Client: The target is ribosomal protein L14 from Chattonellaceae, possibly one domain of it.
Target sequence: MIQAQTLVNIADNSGSKLGRCIRVGQGYQNRWSSCGELILISVQKLRKKRKFKPKVQKGEVVRGVVLRTKAKFRRKNSNFVQFHENAIALVNAQLRPLGTRVLGPVTRELRNTKFMKVASLSGGFV
Starting antibody Fv, heavy chain (HC) and light chain (LC), each numbered sequentially: VH: QVQLKESGPGLVAPSQSLSITCTVSGLSLTDYSFNWVRQPPGKGLEWLGMIYSTGYIRYNSTLKSRLSISKDNSKSQIFLKMNSLQTIDDARYYCVRLDVFYYQLDYWGQGTLVTVSA VL: QAVVTQESALTTSPGETVTLTCRSSTGLEEDGETGNWVQEKPDHLFTGLIGATGSRVPGVPARFSGSLIGDKAALTITGAQTEDEAIYFCALLYNKQFVFGGGTKLTVL

Computed backbone of the complex, before any changes:
């Protein structure tokens, strides 16, 4: 699960590489985040090889959708999904991806959510 | 319980510098971003700039040469400095919180009036 | 540079639905546009209403809603009340900078 101060990989082509989680939601009941949830991050590192100008700079604060977590994610069928990384994709205020591609797989649970635009940019579902 | 309070000099001579302090209570400056906005008498709003929770700063491009924004997280204070004031800079100056998670300009201070006169 | 345009004044009656609009001269930016709505009441009292086009600030009455209508940000007040008489500013992002509209004076008679 992702919480404040967690470092996350930015798995899109927006020009950013690494972010630090600032907040995982509104209200004191939300202390961590998992796949398919919004988080607020600060950009920590930009990608070195870029074809285009990065969409955000180091130190800027931006929202991201959680794509993958190191923590286990339990499905309704009692199976688990677990990834080797914590990864997000950056989104704007309208939940539109800042990049044009999402790198690596996302969970099937994102397809029929408000994050369908982000999910549609992935190479596959697990 | 979140409160923003601006304090400034009130009256400033032409060509002098302006310093305004926004004192914030009820939150940490490392969690939120803040904006400076002004309203000239009888006119609309003009955005001056912002400072992200990380300290990254963005200025109104037309005013950038005269502006400096900074903050002190331990004192819960955000600072605006503006150089070379003229009568066109007469305005009420506001400190405004930006909640980047919801992208909202949600909390506004009462503002501090600045008048530029001899 | 972007210019943000709002109606200068609108009049409504208590219980009516009124919609305020906000348009950028450059159109909405693909990766940065947000509709923010702010209310100014007498003695320079500013209150945030809406951000990210449709996200209502906590504590704002449910009669306030935000949306996009074509290329415009819109603030709709469903069942206007006399205390809603105020000046309403919109703010849009252009090149990651907020640009305010001129404000709409709403009169509730």
């Amino acid at each position: 699960m992702i919480q404040a101060q967690t470092l996350v990989n930015i798995a899109d082509n927006s020009g950013s590489k690494l972010g630090r989680c600032i907040r995982v939601g509104q209200g004191y009941q939300n202390r961590w985040s998992s796949c398919g949830e919004l988080i607020l991050i600060s950009v920590q590192k930009l990608r070195k090889k870029r074809k285009f100008k990065p969409k955000v700079q180091k130190g800027e604060v931006v929202r991201g959708v959680v794509l993958r977590t190191k923590a286990k994610f339990r499905r309704k069928n009692s199976n688990f999904v677990q990834f080797h990384e914590n990864a997000i994709a950056l989104v704007n205020a309208q939940l539109r991806p800042l990049g044009t591609r999402v790198l690596g797989p996302v969970t099937r649970e994102l397809r029929n959510t408000k994050f369908m635009k982000v999910a549609s940019l992935s190479g596959g579902f697990v | 319980q979140v409160q923003l309070k601006e304090s400034g000099p009130g009256l400033v001579a032409p060509s002098q510098s302006l310093s305004i302090t926004c004192t914030v209570s009820g939150l940490s400056l490392t969690d939120y971003s803040f904006n400076w906005v002004r309203q000239p008498p009888g006119k609309g709003l003009e955005w001056l700039g912002m400072i992200y929770s990380t300290g990254y700063i963005r200025y109104n491009s037309t005013l950038k040469s005269r502006l400096s924004i900074s903050k002190d997280n331990s004192k819960s204070q955000i600072f605006l400095k503006m150089n070379s004031l003229q009568t066109i800079d007469d305005a009420r100056y506001y400190c405004v919180r930006l909640d980047v998670f919801y992208y909202q300009l949600d909390y506004w201070g009462q503002g501090t009036l600045v008048t530029v006169s001899a | 540079q972007a210019v943000v345009t709002q109606e200068s004044a609108l009049t409504t009656s208590p219980g009516e639905t009124v919609t305020l609009t906000c348009r950028s001269s450059t159109g909405l930016e693909e990766d940065g546009e947000t509709g923010n709505w702010v209310q100014e009441k007498p003695d320079h009292l500013f209150t945030g209403l809406i951000g990210a086009t449709g996200s209502r600030v906590p504590g704002v009455p449910a009669r306030f809603s935000g949306s996009l209508i074509g290329d415009k940000a819109a603030l709709t007040i469903t069942g206007a009340q006399t205390e809603d008489e105020a000046i309403y500013f919109c703010a849009l992002l252009y090149n990651k900078q907020f640009v305010f509209g001129g404000g709409t004076k709403l009169t509730v008679l």
The structures, and whether each change helps or hurts binding, are computed predictions that no measurement has confirmed.

Client: Take the mutant with HC D31S, HC F101I and LC D31L. Is it a gain-of-affinity substitution set?

Consultant: No, it reduces predicted affinity, and by a lot, so the starting design remains the best design so far. HC F101, in CDR-H3, packs on the target's R23, G25, L38, I39 and L40, and its backbone H-bonds to R63. LC D31, in CDR-L1, forms a salt bridge with the target's K55, while HC D31, in CDR-H1, has no steady contact. The model finds no reliable docking for the mutant, so its new contacts can't be read. Leucine has no charge to offer K55, which probably contributes, but the three mutations aren't separated.

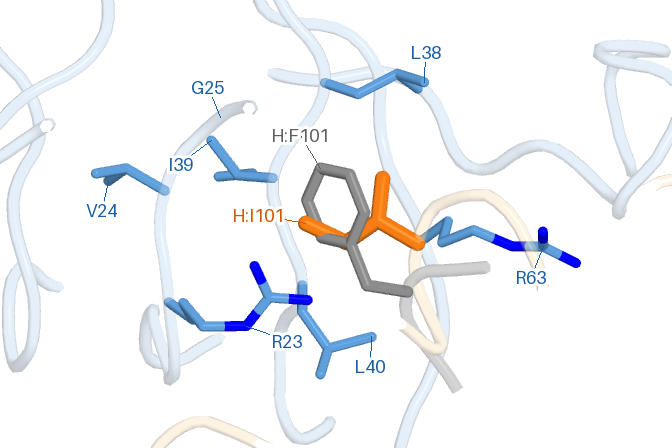
Close-up of HC F101I, old side chain gray and new one orange, with target residues in blue, including R23, L38, I39, L40 and R63. The close-ups each come from a single predicted structure, whose polar contacts are dashed; the text goes by what most predictions agree on, which may be fewer bonds.

Client: Next, HC Y32W, T54D and Y56F together. Does this mutant outperform the best design so far at binding?

Consultant: No, it is predicted to underperform by a wide margin, and the starting design stays in place. In CDR-H1, Y32 H-bonds to the target's R23. In CDR-H2, the T54 side chain H-bonds to the backbone of the target's G59 and packs there, while Y56 packs on Q57, G59 and E60. No trustworthy pose emerges for the mutant. One likely problem is T54D, which brings a negative charge close to the target's acidic E60.

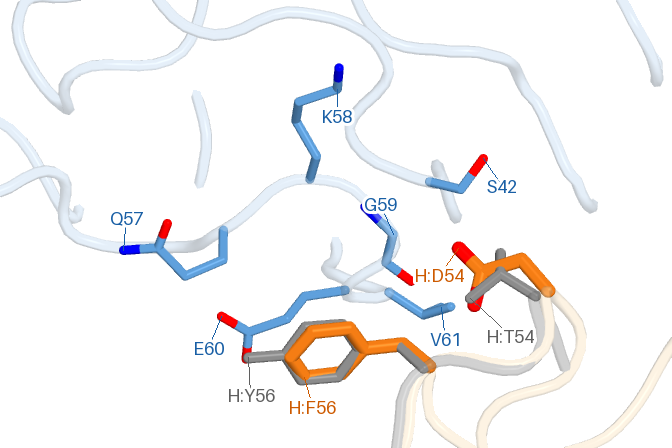
Close-up of HC T54D and Y56F, with the variant laid onto the earlier design's pose and target residues including Q57, G59, E60 and V61.

Client: What about HC F101N and Y102K with LC G32L? Is binding to the target preserved?

Consultant: No, predicted binding is greatly reduced, and the best design so far doesn't change. F101 covers the greasy L38, I39 and L40 of the target, and its neighbour Y102 packs on Q26. LC G32, in CDR-L1, makes no steady contact. The computed complex is too uncertain to show what replaces these. Asparagine is polar, so it is probably a poor match for that hydrophobic patch, though the other two mutations may share the blame.

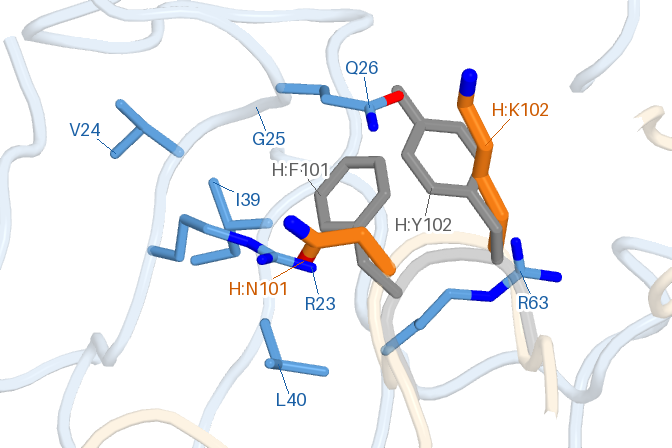
Close-up of HC F101N and Y102K, with the variant laid onto the earlier design's pose and target residues including R23, Q26, I39 and L40.

Client: Now HC S53P, V100M and F101Q. Is this a gain-of-affinity combination?

Consultant: No, it is predicted to reduce affinity, a plain loss, and the starting design is kept. This time there is a readable pose, but a different one. V100, in CDR-H3, leaves the target's L40 and V61. As methionine it packs on K58 and G59, with backbone H-bonds to S42 and Q44. Q101 gives up the hydrophobic patch for R20, which it packs on and H-bonds through its backbone. S53, in CDR-H2, goes from lightly touching I22 and V61 to lightly touching K58 as proline. Polar glutamine probably has little to gain from the greasy patch, which may help explain the shift.

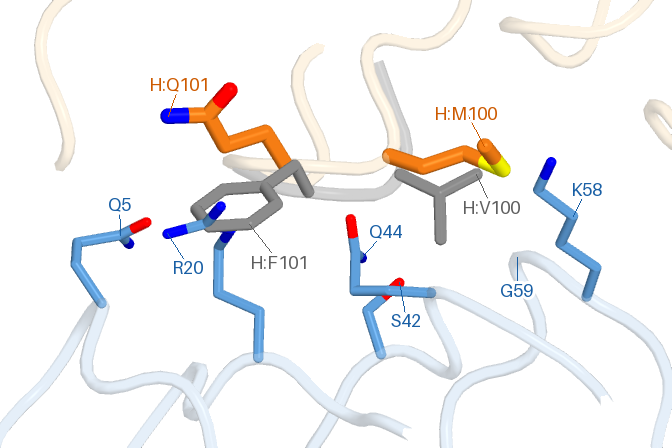
Close-up of HC F101Q and V100M, with the old binder laid onto the new pose and target residues including R20, S42, Q44, K58 and G59.

Client: Try HC R58Y and F101I with LC K96N. Does this mutant outperform the best design so far?

Consultant: No, it is predicted to fall far behind, and nothing is carried forward. HC R58, in CDR-H2, and LC K96, in CDR-L3, both form salt bridges with the target's E60, and the K96 side chain also H-bonds to the backbone of K55. The mutant has no dependable modelled pose. Removing both positive charges facing E60 is the likeliest cost, with F101I as a further change that can't be separated out.

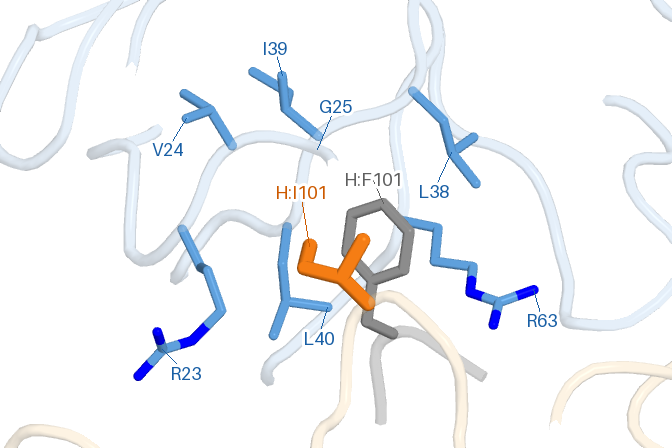
Close-up of HC F101I in the mutant that also carries HC R58Y and LC K96N, with target residues including R23, L38, I39, L40 and R63.

Client: With HC Y32I and F101T plus LC E30I, is binding preserved?

Consultant: No, it's sharply reduced in the predictions, and the starting design still leads. Y32 loses the hydroxyl-bearing ring that accompanies its H-bond to the target's R23. At 101, threonine is smaller and more polar than phenylalanine, so it probably fills the hydrophobic patch less well. LC E30, in CDR-L1, H-bonds to the target's N92 through its backbone, so swapping its side chain need not remove that bond directly. The pose is too uncertain to check any of this.

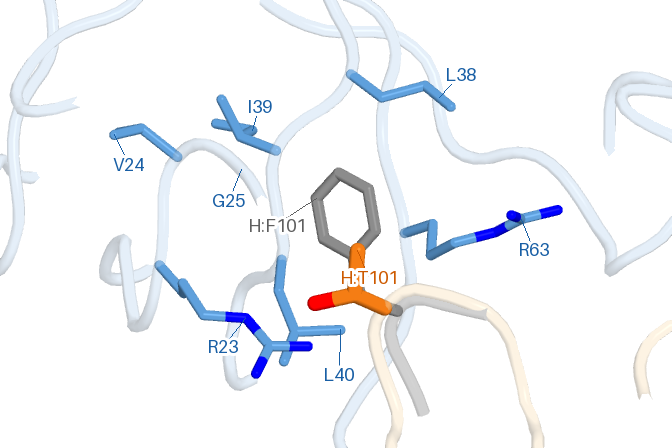
Close-up of HC F101T, with the variant laid onto the earlier design's pose and target residues including R23, L38, I39, L40 and R63.

Client: Consider HC Y52W, Y56S and F101L. Is this a gain-of-affinity set?

Consultant: No, predicted affinity drops heavily, and the best design so far is unchanged. Y52 and Y56, both in CDR-H2, pack on neighbouring parts of the target: Y52 on E60 and V61, Y56 on Q57, G59 and E60. No confident complex is modelled for the mutant. Serine at 56 is far too small to replace the tyrosine ring, a probable weakness. Leucine at 101 is still hydrophobic, so its own effect stays open.

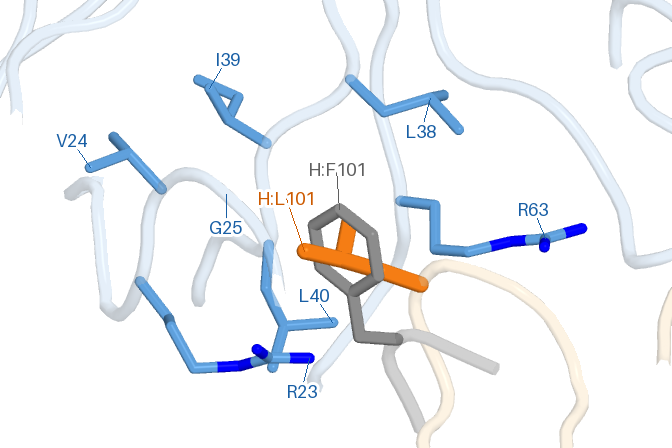
Close-up of HC F101L, with target residues including R23, L38, I39, L40 and R63.

Client: Next is HC F101M with LC G32A and T34G. Does it outperform the best design so far?

Consultant: Yes, it is predicted to outperform, and all three mutations are carried forward. M101 still packs on the target's L38, I39 and L40, adds V24, and keeps its backbone H-bond to R63, while giving up packing on R23 and G25. In CDR-L1, A32 now lightly touches Q94, and G34 only brushes A93 and Q94 where T34 packed on A93. Nearby, LC E33 gains packing on N92 as E30 loses its backbone H-bond there. Methionine is long, flexible and hydrophobic, which plausibly suits the patch, but the contacts alone don't explain the gain or say which mutation earns it.

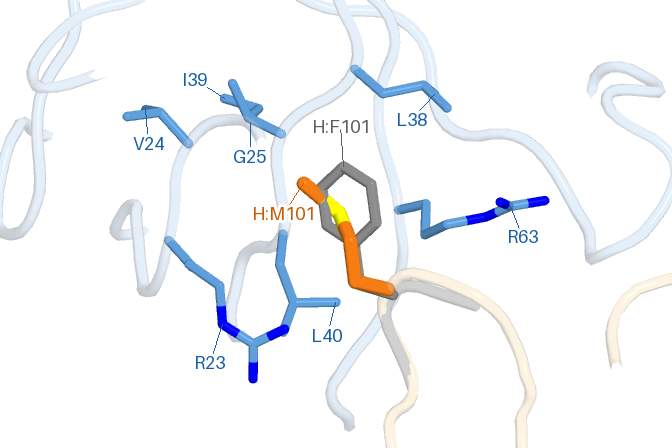
Close-up of HC F101M, with target residues including R23, V24, L38, I39, L40 and R63.

Client: From that design, take HC Y32F, Y56N and Y102V. Is binding preserved?

Consultant: No, predicted binding falls by a large amount, and the M101 design remains the best design so far. Here Y32 only lightly touches the target's R23, Y56 packs on Q57, G59 and E60, and Y102 both packs on and H-bonds to Q26. The mutant can't be placed with confidence. Three aromatic or hydroxyl-bearing contacts change at once. Losing the ring at 56 is a reasonable suspect, since asparagine is smaller and polar.

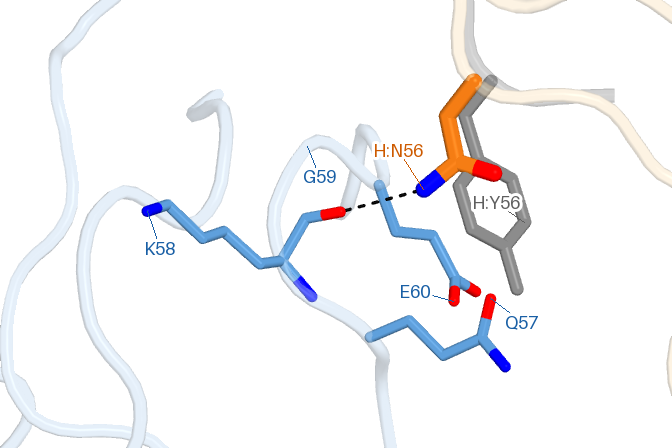
Close-up of HC Y56N, with target residues Q57, K58, G59 and E60.

Client: And HC Y52G with LC A52V and L93V? Is that a gain-of-affinity combination?

Consultant: No, it is predicted to cost a great deal of affinity, so the M101 design holds. HC Y52 packs on the target's E60 and V61, and glycine has no side chain with which to do that. On the light chain, A52 in CDR-L2 and L93 in CDR-L3 only lightly touch A93. With no reliable pose to inspect, the loss of the Y52 ring is the most plausible reason, though not an isolated one.

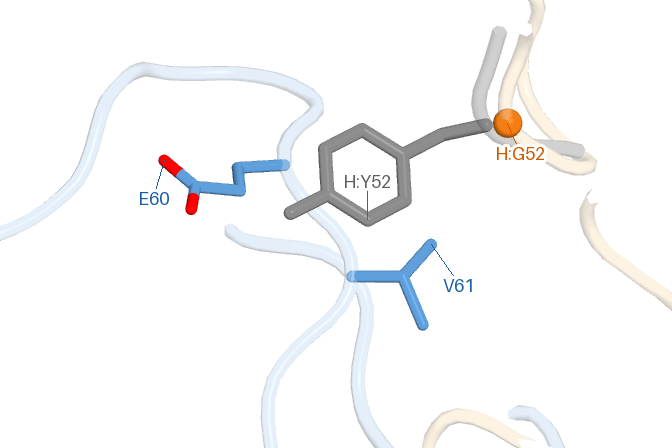
Close-up of HC Y52G, with target residues E60 and V61.

Client: How about HC Y52S with LC G34L and L93Y? Does this mutant outperform the best design so far?

Consultant: No, it is predicted to do much worse, and the M101 design is retained. Serine at HC 52 is too small to cover the target's E60 and V61 as tyrosine does. LC G34 and L93 both sit lightly against A93, and both become bulkier. Crowding there is possible, but the model commits to no clear pose, so the contacts can't settle it.

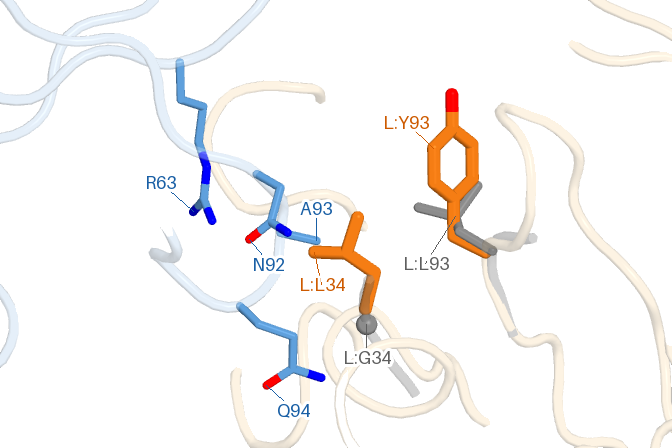
Close-up of LC G34L and L93Y, with the variant laid onto the earlier design's pose and target residues R63, N92, A93 and Q94.

Client: Then HC R58Y and M101Q with LC E33V. Is binding preserved?

Consultant: No, it's plainly reduced in the predictions, and the M101 design stays ahead. The binder takes up a different pose. Y58 still H-bonds to the target's E60, but the salt bridge from R58 is gone. Q101 leaves V24, L38, I39 and L40 and has only a backbone H-bond to R20. LC V33, in CDR-L1, packs on I22 and V61 instead of N92. Replacing hydrophobic methionine with polar glutamine probably weakens the hold on the greasy patch, but the lost charge at 58 may matter too.

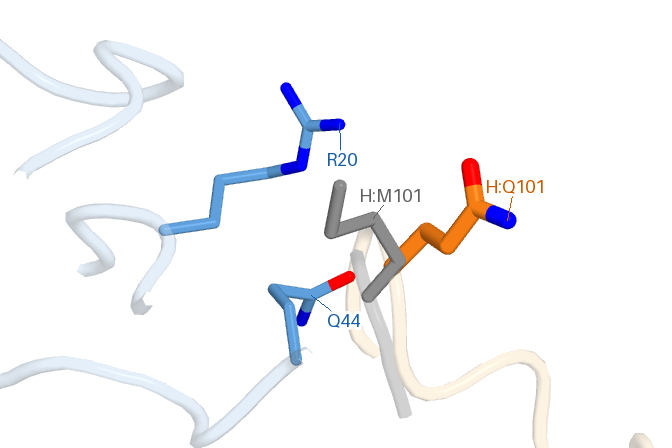
Close-up of HC M101Q, with the old binder laid onto the new pose and target residues R20 and Q44.

Client: Take HC Y52I and Y56R with LC A32T. Is this a gain-of-affinity set?

Consultant: No, predicted affinity is much lower, and the M101 design is still the one to build on. Isoleucine at 52 is hydrophobic but lacks the aromatic ring that packs on the target's E60 and V61. Arginine at 56 could in principle attract E60, but it also sits near the basic K58, and it too replaces a ring. LC A32 only lightly touches Q94. No firm pose is available, so losing two aromatic rings is an inference rather than a demonstrated cause.

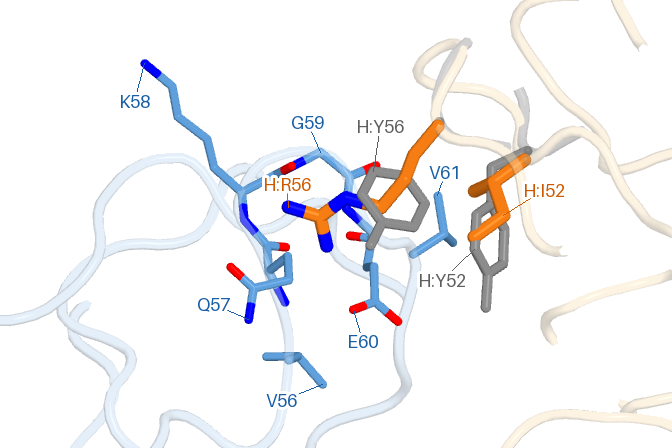
Close-up of HC Y56R and Y52I, with the variant laid onto the earlier design's pose and target residues including Q57, G59, E60 and V61.

Client: Now HC D31G and Y56F with LC A32E. Does it outperform the best design so far?

Consultant: Yes, it is predicted to outperform, and these mutations join the earlier three. F56 keeps the same packing on the target's Q57, G59 and E60, so the ring appears to matter there more than the hydroxyl. G31 lightly touches I22, R23 and L40, where D31 touched only R23. LC E32 makes a backbone H-bond to N92. Elsewhere on the heavy chain, T30 packs on I22, Y32 regains its H-bond to R23, and V100 takes over the backbone H-bond to R63 from M101. In exchange, HC Y103 stops packing on A93 and LC K96 loses its salt bridge with E60. The credit can't be divided among the three mutations.

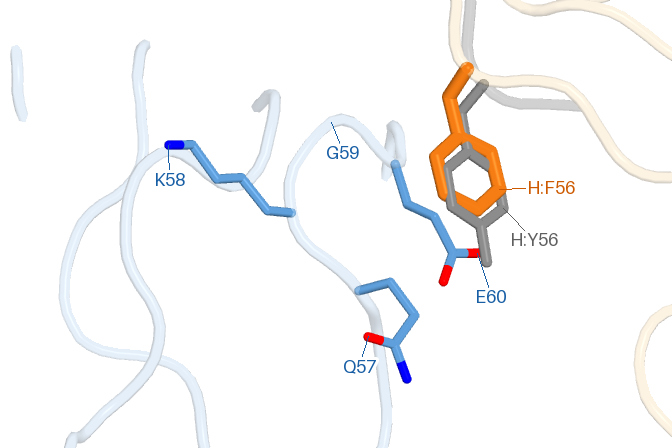
Close-up of HC Y56F, with target residues Q57, K58, G59 and E60.

Client: On top of that, HC Y32F, Y52S and R58W. Is binding preserved?

Consultant: No, it's strongly reduced in the predictions, and the F56 design remains the best design so far. F32 packs on the target's R23 but no longer H-bonds to it. S52 and W58 have no steady contact, so the packing on E60 and V61 and the salt bridge with E60 both vanish. HC V100 also leaves V61, LC E33 leaves N92, and LC K96 loses its H-bond to the backbone of K55. New packing by T54 on V61, M101 on R23 and Y103 on A93 evidently doesn't compensate. Losing the charge pair with E60 is a likely part of the cost.

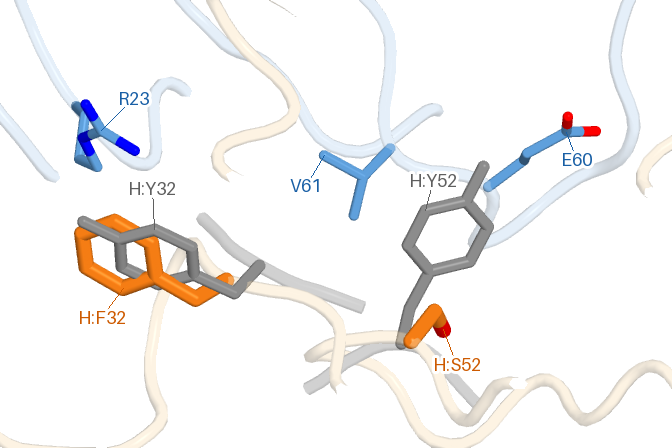
Close-up of HC Y52S and Y32F, with target residues R23, E60 and V61.

Client: And HC F56V and D99S with LC G34D? Is this a gain-of-affinity combination?

Consultant: No, it is predicted to reduce affinity greatly, and the F56 design is kept. D99, in CDR-H3, forms a salt bridge with the target's R23, which uncharged serine can't do. Valine at 56 is hydrophobic but has no ring to lay against Q57, G59 and E60. LC G34 only lightly touches Q94. The mutant's pose is unresolved, so the lost charge at 99 is a probable factor, not a proven one.

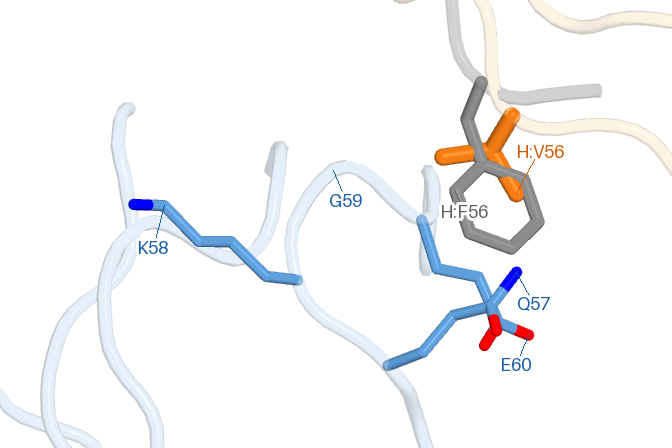
Close-up of HC F56V, with target residues Q57, K58, G59 and E60.

Client: Which design is best overall?

Consultant: The one with HC D31G, Y56F and F101M and LC G32E and T34G. It is predicted to bind far better than the starting design.
Best design, HC and LC: VH: QVQLKESGPGLVAPSQSLSITCTVSGLSLTGYSFNWVRQPPGKGLEWLGMIYSTGFIRYNSTLKSRLSISKDNSKSQIFLKMNSLQTIDDARYYCVRLDVMYYQLDYWGQGTLVTVSA VL: QAVVTQESALTTSPGETVTLTCRSSTGLEEDEEGGNWVQEKPDHLFTGLIGATGSRVPGVPARFSGSLIGDKAALTITGAQTEDEAIYFCALLYNKQFVFGGGTKLTVL

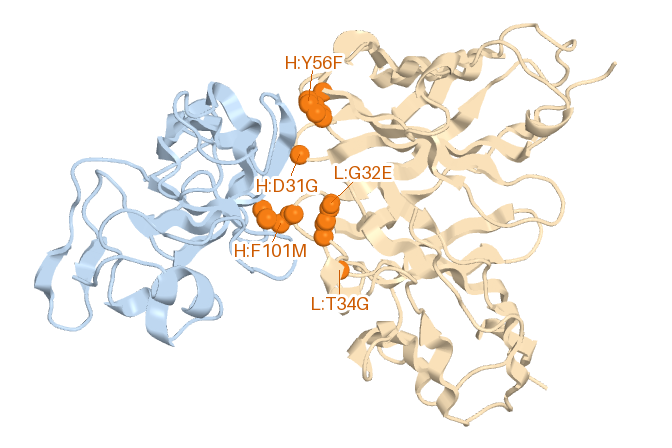
The whole final complex, target pale blue and binder pale orange, with the side chains that differ from the start shown as orange spheres.

Client: So what does this target want from a binder?

Consultant: The predictions favor a heavy chain that matches both charge and grease. HC D99 pairs with the target's R23 and R58 with E60, so keep an acid at 99 and a base at 58; tyrosine or tryptophan at 58 appears only in losing mutants. Keep tyrosine at 32, where tryptophan, isoleucine and phenylalanine all come with losses, and at 52, where tryptophan, glycine, serine and isoleucine do. At 56, keep an aromatic ring: phenylalanine holds the packing, while serine, asparagine, arginine and valine all sit in losing mutants. T54 is best left alone, since its side chain H-bonds to the backbone of G59.

At 101, methionine over L38, I39 and L40 is the favored choice. Avoid polar asparagine, glutamine and threonine there. Isoleucine and leucine also lose, but always alongside other changes, so the case against them is weaker.

The light chain plays a supporting part. E33 reaches R63, N92 and A93, and K96 H-bonds to the backbone of K55, so both are worth keeping. Glutamate at 32 and glycine at 34 belong to the best design, while bulkier or charged replacements at 34 do not pay off. Since every mutant changes three positions at once, these are leanings for single positions, not settled rules.